# Side-chain swaps in a minibinder for an Aha1-like domain

The target is an Activator of Hsp90 ATPase homologue 1/2-like C-terminal domain-containing protein from Planococcaceae. Its site combines aromatic side chains with many acidic ones, spread over strands, loops and helices.

Target sequence: MRAEIIQDKQGYTATFSRTLAHTPQSVWQMLTDNQKLKQWFSELSVEDLKEGGTMRFDFEDGSYEELAILEYEEGSILGFEWWKDQVHFEVRSLNRDTQLLLIETIRQITPHTAKDLTGWHVCLDVIQARLDGAEIDRDQEWQKELPEYERLLDSLTGSLG

Starting binder, a helical protein of 94 residues: MSELERFQAEGAREFMAEARRKQEELKEEIRKVSSEEEARRLQQRFGENLVREMDEALERLLMGLMYDYGSSFQALHRRLWYEADDLIEEKFSQ

Co-folded model of the target and the binder:
């Protein structure tokens, strides 16, 4: 399911929601265990898992960025800086399943924003596939979804112009 | 590391180094202009060019996997965009 995007005074909020046929604990481990994280976002890792702690992003050129953990609740909430934006994961028990929310606050629409949103969409598809023990073609999912996020953003920015 | 993986890693590093060099040129151009409107136009053009150059680099390097090298380029774009934004705000907020 594609993100729902809402404009507010501070910019935009993109909300992704997925229902996963897996325990809340297994979903939480996908977000907070570095060996699990590597399966869907190899550049991102947990450095210090607590409120006021740190996520780390490693670039191909050997440089890195440390991103503050802004919100933390064991087993349910992990929110952190995403440069000048913010990313918030929330894990909720839903009957026999788990709801995974990804909420990104976006200060500005840039030439790259559609690709950023598509990236998160595909990351969530990979998380589900890894939990299911299924194969996924990330490039195919990316190519399918990028035009849709471009259209979504055009409708937002075009109506503002 | 396979020969393909080495080629991709080298090319990605070279692209990122060139993007950072071009960012320094952008910053110098921003310092020279007298209007915020012109500075924002330079930022926008640079951002658009960088997206196009990233797409060309990924194609040239046979890089289809978004999370390996595509993510680094995407994060680099985000870093460079906000770096230029900060410079513009610093220069014209007074």
């Amino acid at each position: 399911m594609r993100a729902e995007i809402i404009q507010d005074k501070q910019g935009y909020t993109a909300t992704f929601s997925r229902t996963l046929a897996h325990t809340p604990q297994s979903v939480w481990q996908m977000l907070t265990d570095n060996q699990k994280l590597k399966q869907w976002f190899s550049e991102l890792s947990v450095e210090d898992l607590k409120e006021g702690g740190t996520m780390r992003f490693d670039f191909e050129d050997g440089s890195y960025e440390e991103l503050a953990i802004l919100e933390y609740e064991e087993g349910s909430i992990l929110g952190f800086e995403w440069w000048k934006d913010q990313v918030h994961f929330e894990v909720r028990s839903l009957n026999r399943d788990t709801q995974l929310l990804l909420i990104e606050t976006i200060r500005q629409i840039t030439p790259h924003t559609a690709k950023d949103l598509t990236g998160w969409h595909v990351c969530l598809d990979v998380i589900q596939a890894r939990l299911d023990g299924a194969e996924i073609d990330r490039d195919q999912e990316w190519q399918k979804e990028l035009p849709e996020y471009e259209r979504l953003l055009d409708s937002l920015t075009g109506s503002l112009g | 590391m396979s020969e393909l993986e080495r080629f991709q890693a080298e090319g990605a590093r070279e692209f990122m180094a060139e993007a950072r060099r071009k960012q320094e040129e952008l910053k110098e151009e921003i310092r020279k202009v007298s209007s915020e409107e012109e500075a924002r136009r330079l930022q926008q053009r640079f951002g658009e060019n960088l997206v196009r150059e990233m797409d060309e680099a990924l194609e040239r390097l046979l890089m289809g996997l978004m999370y390996d090298y595509g993510s680094s380029f995407q994060a680099l774009h985000r870093r460079l965009w906000y770096e230029a934004d900060d410079l513009i705000e610093e220069k014209f907020s007074q």

All structures and binding outcomes here come from computer prediction rather than measurement. Every swap is in the binder, and each round is compared with the current lead, initially the starting design.

## Round 1: R13M/L76R/D86S

Problem: Binder R13 rests against target E60 and D61, L76 grazes target F59, and D86 pairs with target K84. How do these swaps fare?

Solution: The variant comes out behind in the prediction and is dropped. R76 gains a salt bridge to target D61, but M13 loses contact and S86 only hydrogen-bonds to target K84. The new charge pair apparently cannot cover the losses.

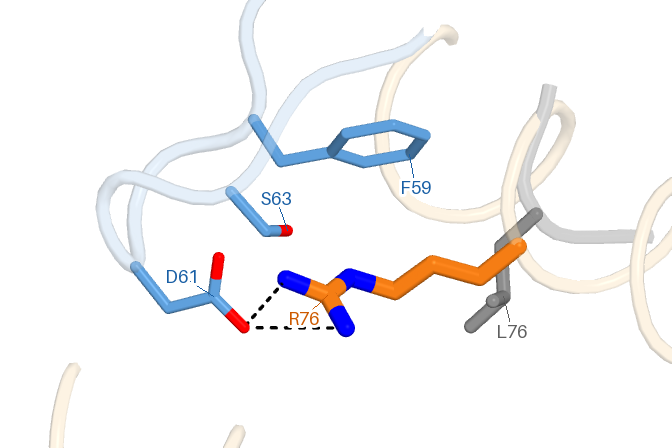
L76R near target F59, D61 and S63, with the old side chain gray, the new one orange and target residues blue. In every panel, a dashed line is a polar contact in that particular model; the description keeps to bonds found in a majority of the models.

## Round 2: R13L/R20H/R78A

Problem: Binder R13 and R20 both meet target D61, while R78 forms salt bridges with target D85, E104 and D116. What does replacing these arginines do?

Solution: The prediction is essentially unchanged, and the lead stays. L13 preserves the packing, H20 grazes target D61, and A78 touches only target W83. New hydrogen bonds from binder S71 and S72 to target E43 may offset the lost salt bridges.

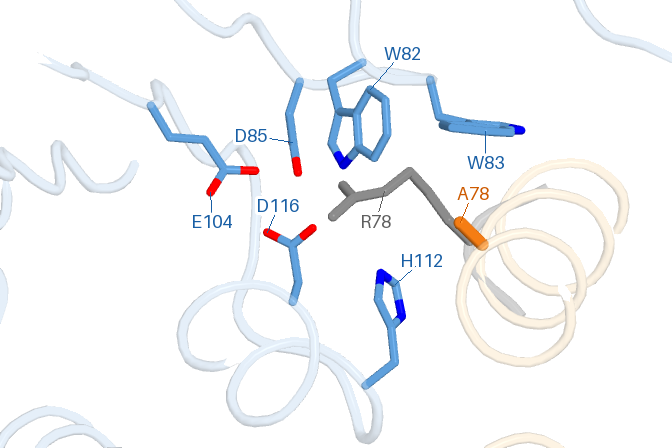
R78A with target W82, W83, D85, E104 and D116.

## Round 3: L65Y/A75I/R78V

Problem: Binder L65 bonds through its backbone to target D139, A75 sits against target F57, F59 and W83, and R78 reaches the acidic cluster. Do these hydrophobic replacements suit the site?

Solution: The calculation disfavors them, so none is kept. Y65 lies on target W142 and Q143 without the backbone bond, I75 adds target W82, and V78 makes little contact. Since alanine at 78 is tolerated, crowding at 75 may matter more than the missing charge.

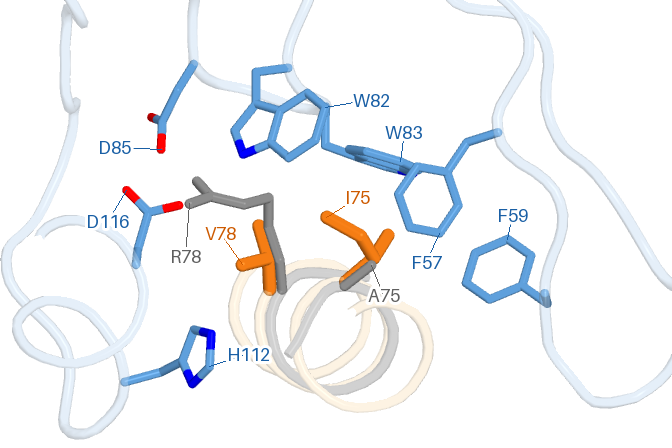
A75I/R78V among target F57, F59, W82 and W83.

## Round 4: M16Q/L65Y/S72I

Problem: Binder M16 touches target F59 and D61, L65 bonds to target D139, and S72 meets target F59 and the E60 backbone. What is the net effect?

Solution: This design is predicted to bind more tightly and becomes the current lead. Q16 hydrogen-bonds to the target F59 backbone, Y65 keeps the backbone bond, and I72 spreads across target E43, F57, F59 and E60. Covering aromatic rings with isoleucine plausibly helps, though no swap is isolated.

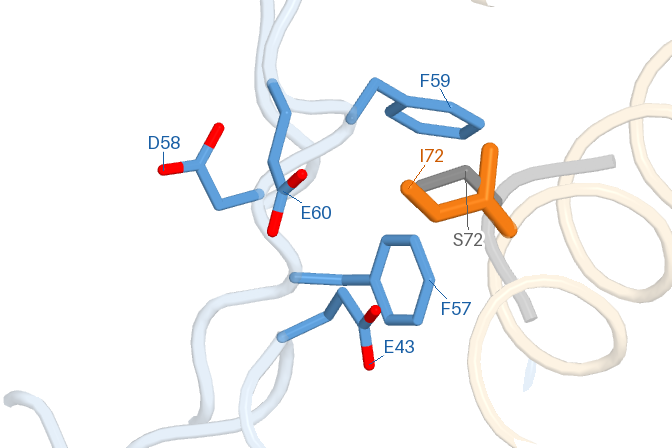
S72I beside target E43, F57, F59 and E60.

## Round 5: R13A/D55G/L76D

Problem: Binder R13 touches target D61, D55 pairs with target K115, and L76 skims target F59. How does the prediction respond?

Solution: The variant falls far behind and is discarded. A13 and G55 make no stable contact, and D76 still skims target F59. Likely costs include the lost salt bridge, a helix loosened by glycine, and added negative charge near an acidic loop.

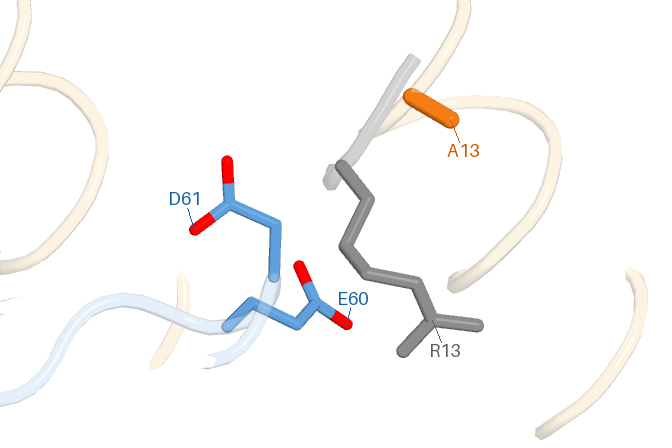
R13A near target E60 and D61.

## Round 6: Y65T/R78K/R79G

Problem: Binder Y65 contacts target D139, R78 engages the acidic cluster, and R79 lies on target F59 and W83 while pairing with target E65. What changes?

Solution: The calculation finds little difference, leaving the lead in place. T65 retains the backbone bond and K78 the salt bridges, while G79 merely brushes target W83. Lysine seems an adequate substitute, and the charge pair at 79 appears dispensable.

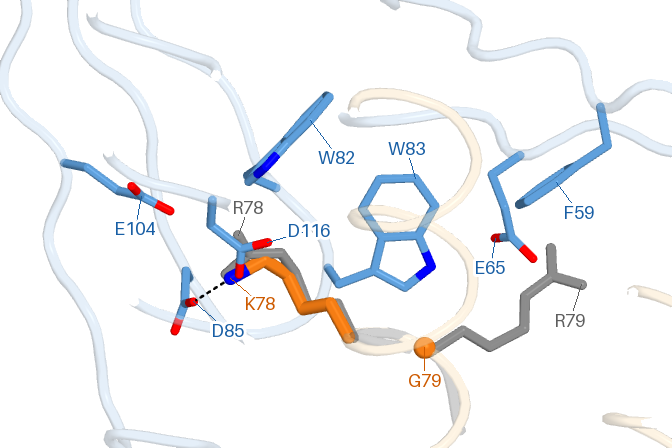
R78K/R79G with target F59, E65, W83, D85, E104 and D116.

## Round 7: Y65F/F73N/Y82R

Problem: Binder Y65 bonds to target D139 and F73 grazes target H112. Binder Y82 lies along target K84, D85, R107 and Q108, forming hydrogen bonds. How does this combination compare?

Solution: Predicted binding is much weaker, and the swaps are dropped. F65 moves to target W142, N73 makes no contact, and R82 pairs with target E65 but abandons the tyrosine's hydrogen bonds. That loss may contribute, as may disturbed binder packing at 73.

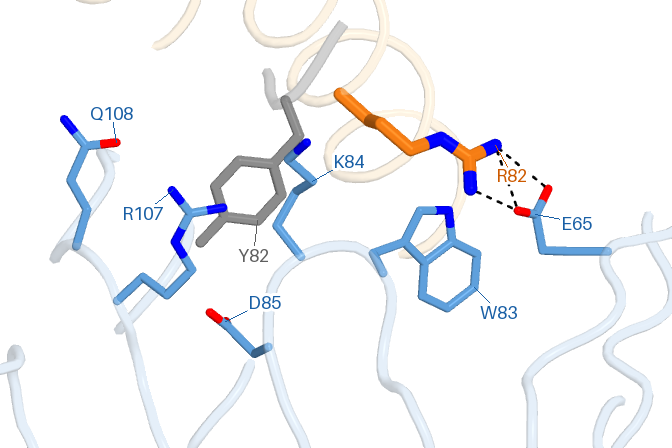
Y82R amid target E65, W83, K84, D85 and Q108.

## Round 8: R13K/G47L/Y67G

Problem: Binder R13 touches target D61, G47 skims target P111, and Y67 packs against and hydrogen-bonds to target R138. Which way does the prediction move?

Solution: The variant comes out behind and is set aside. K13 grazes target E60, L47 gains nothing, and G67 loses target R138. Glycine may make the binder loop too flexible, though the cause is uncertain.

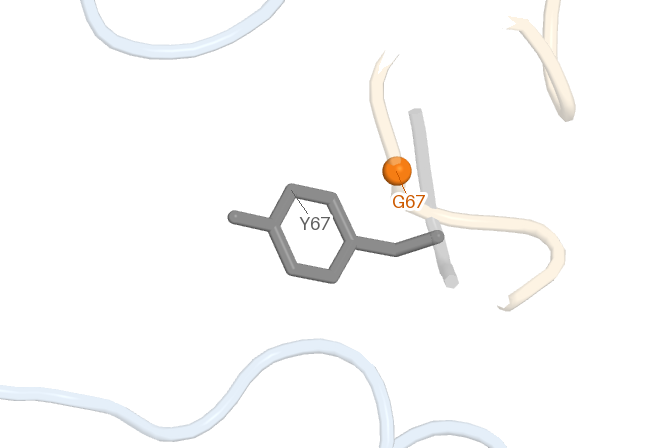
Y67G, with the old binder overlaid on the new pose and no target residue close enough to draw.

## Round 9: Q44Y/E48P/Y82T

Problem: Binder Q44 grazes target P111, E48 rests on it, and Y82 bonds to target D85 and Q108. What follows from these swaps?

Solution: The calculation strongly disfavors the set, and the lead stands. Y44 brushes target Q108, P48 stays on target P111, and T82 keeps only target K84. Threonine probably lacks tyrosine's reach, and proline may distort the binder's second helix.

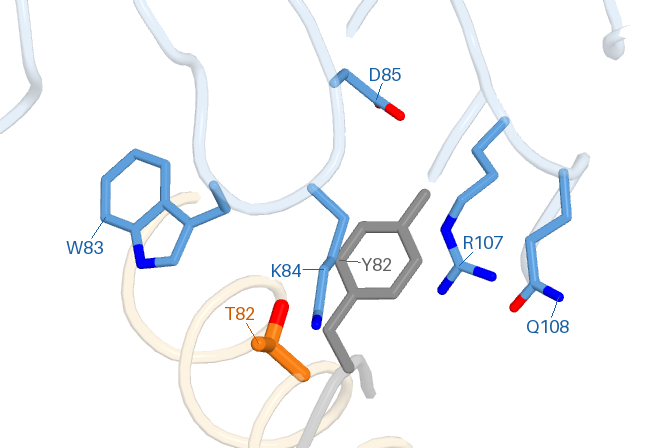
Y82T with target K84, D85, R107 and Q108.

## Round 10: D68H/S71I/H77F

Problem: Binder D68 grazes target E43, S71 meets target F41 and E43, and H77 rests on target H112. How do the replacements fare?

Solution: They come out ahead in the prediction, and all enter the current lead. H68 hydrogen-bonds to target E43 and E60, I71 covers target F41, E43 and F57, and F77 spans target T110, P111 and H112. Removing an acid near acids and burying more nonpolar surface could both help.

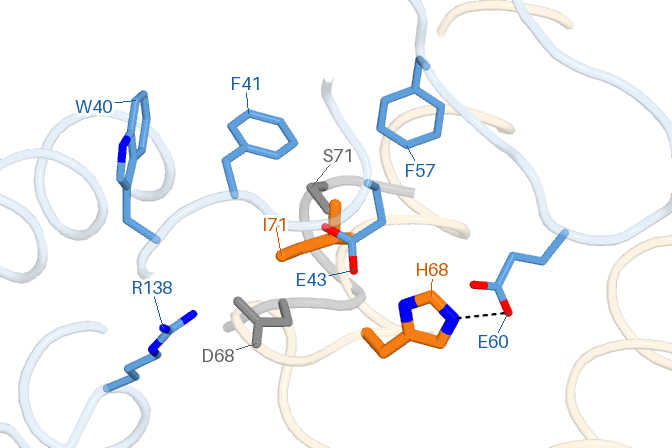
S71I/D68H beside target F41, E43, F57 and E60.

## Round 11: G64R/I72Y/A75V

Problem: Binder G64 skims target D139, while I72 and A75 sit on target F57 and F59. What do larger side chains do here?

Solution: The design is predicted to bind far more weakly and is not kept. R64 pairs with target D139, Y72 bonds to target E60 but leaves target F57, and V75 adds target W82. Binder M66 loses target G119 and W142, suggesting that the extra bulk unseats neighboring contacts.

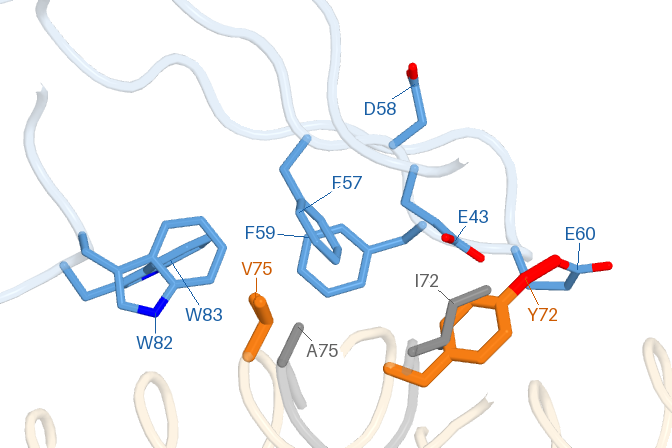
I72Y/A75V against target F57, F59, E60, W82 and W83.

## Round 12: A75F/F77W/R78L

Problem: Binder A75 faces the target's aromatic patch, F77 covers target T110, P111 and H112, and R78 engages the acidic cluster. How does this set compare?

Solution: It lands far behind in the prediction and is dropped. F75 reaches additional rings, W77 keeps the same partners, and L78 forms no salt bridges. Binder I71 and I72 lose target F41 and F57 respectively, so phenylalanine may be wedging the helix away.

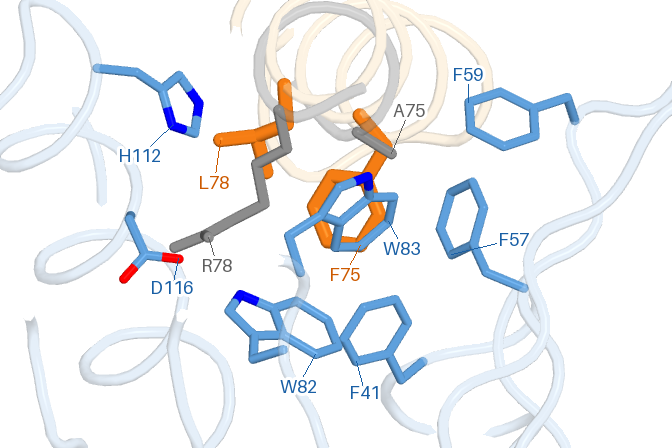
A75F/R78L among target F41, F57, F59, W82 and W83.

## Round 13: Y67D/H68D/I71S

Problem: Binder Y67 lies on target R138 and D139, H68 bonds to target E43 and E60, and I71 covers target F41 and F57. What happens with these small polar residues?

Solution: The prediction is about level, so the lead is retained. D67 loses contact, D68 approaches like charges, and S71 bonds to target E43. The contacts do not explain this tolerance. With 68 and 71 reverted, F77 may account for the round 10 gain, although Y67D clouds the comparison.

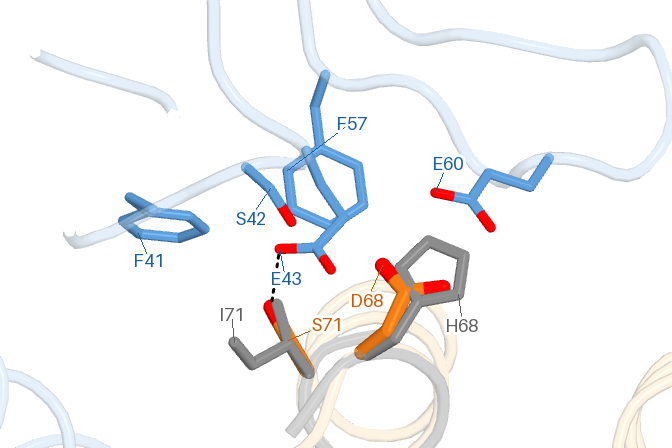
H68D/I71S near target F41, E43, F57 and E60.

## Round 14: Y67W/W81S/D85R

Problem: Binder Y67 touches target R138 and D139, W81 covers target T110 and P111, and both W81 and binder D85 hydrogen-bond to target Q108. What is the result?

Solution: Much weaker binding is predicted, and the swaps are discarded. W67 reaches target W40, C123 and W142, and R85 still bonds to target Q108, but S81 loses all stable contact. Binder Q44 and E48 also leave target P111, suggesting that W81 anchors this edge.

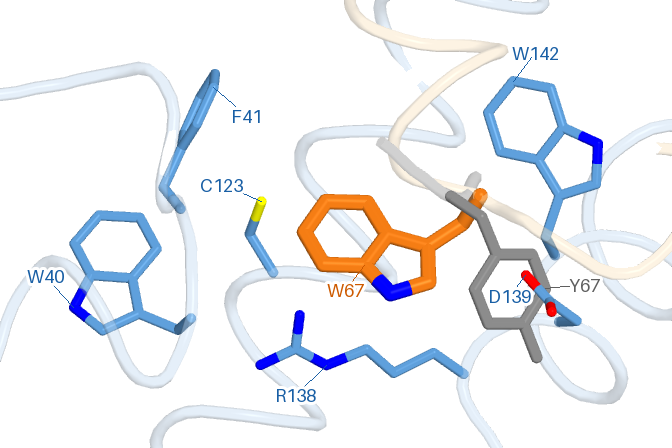
Y67W with target W40, C123, R138, D139 and W142, the old binder overlaid on the new pose.

## Round 15: R78E/W81F/Y82D

Problem: Binder R78 pairs with target D85, E104 and D116, W81 bonds to target Q108, and Y82 lies on target W83 and K84. How do these swaps fare?

Solution: They are heavily disfavored by the calculation and are not kept. The pose shifts: E78 and D82 pair with target R107, but E78 sits near target D85 and F81 makes no stable contact. Charge repulsion and lost aromatic packing probably combine.

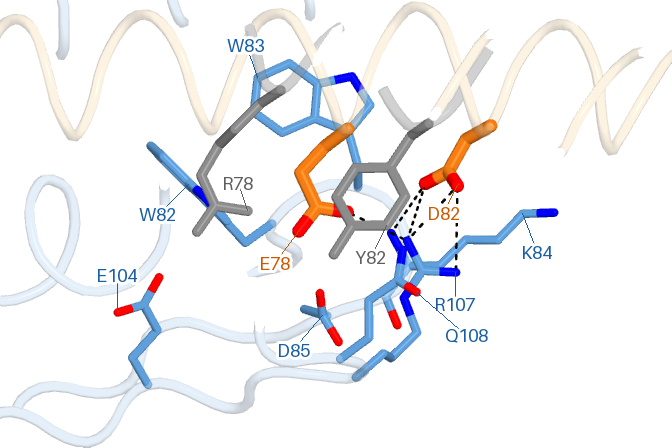
R78E/Y82D with target W83, K84, D85, E104 and R107.

## What the predictions favor

The best design carries M16Q/L65Y/D68H/S71I/S72I/H77F. It comes out ahead of the start, with a confidently predicted interface.

Its sequence: MSELERFQAEGAREFQAEARRKQEELKEEIRKVSSEEEARRLQQRFGENLVREMDEALERLLMGYMYHYGIIFQALFRRLWYEADDLIEEKFSQ

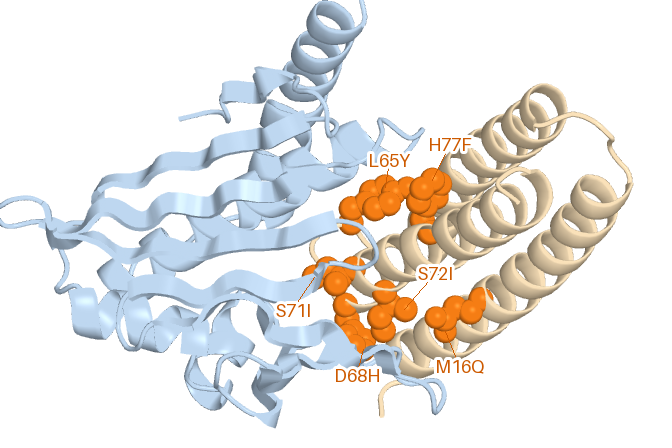
The final complex, target pale blue and binder pale orange, with side chains that differ from the start as orange spheres.

The binder's third helix carries most of the interface. The predictions favor isoleucine at 72 and alanine at 75 against target F57 and F59, and phenylalanine at 77 over target T110, P111 and H112. They also favor keeping binder W81 and Y82, whose rings combine packing with hydrogen bonds to target Q108 and D85. Every variant that enlarges 75 or replaces 81 or 82 falls behind, though always alongside other swaps.

Arginine or lysine at binder 78 complements the acidic cluster, yet alanine is tolerated, and positions 68, 71 and 79 also seem forgiving. Outside this helix, the best design keeps binder M66 against target V122 and W142, and binder D55 paired with target K115.

The predictions argue against bulk at binder 75, acids at 76 or 78, and proline at 48 or glycine at 55 in the second helix. They appear to reward a snug fit on the aromatic patch more than extra salt bridges.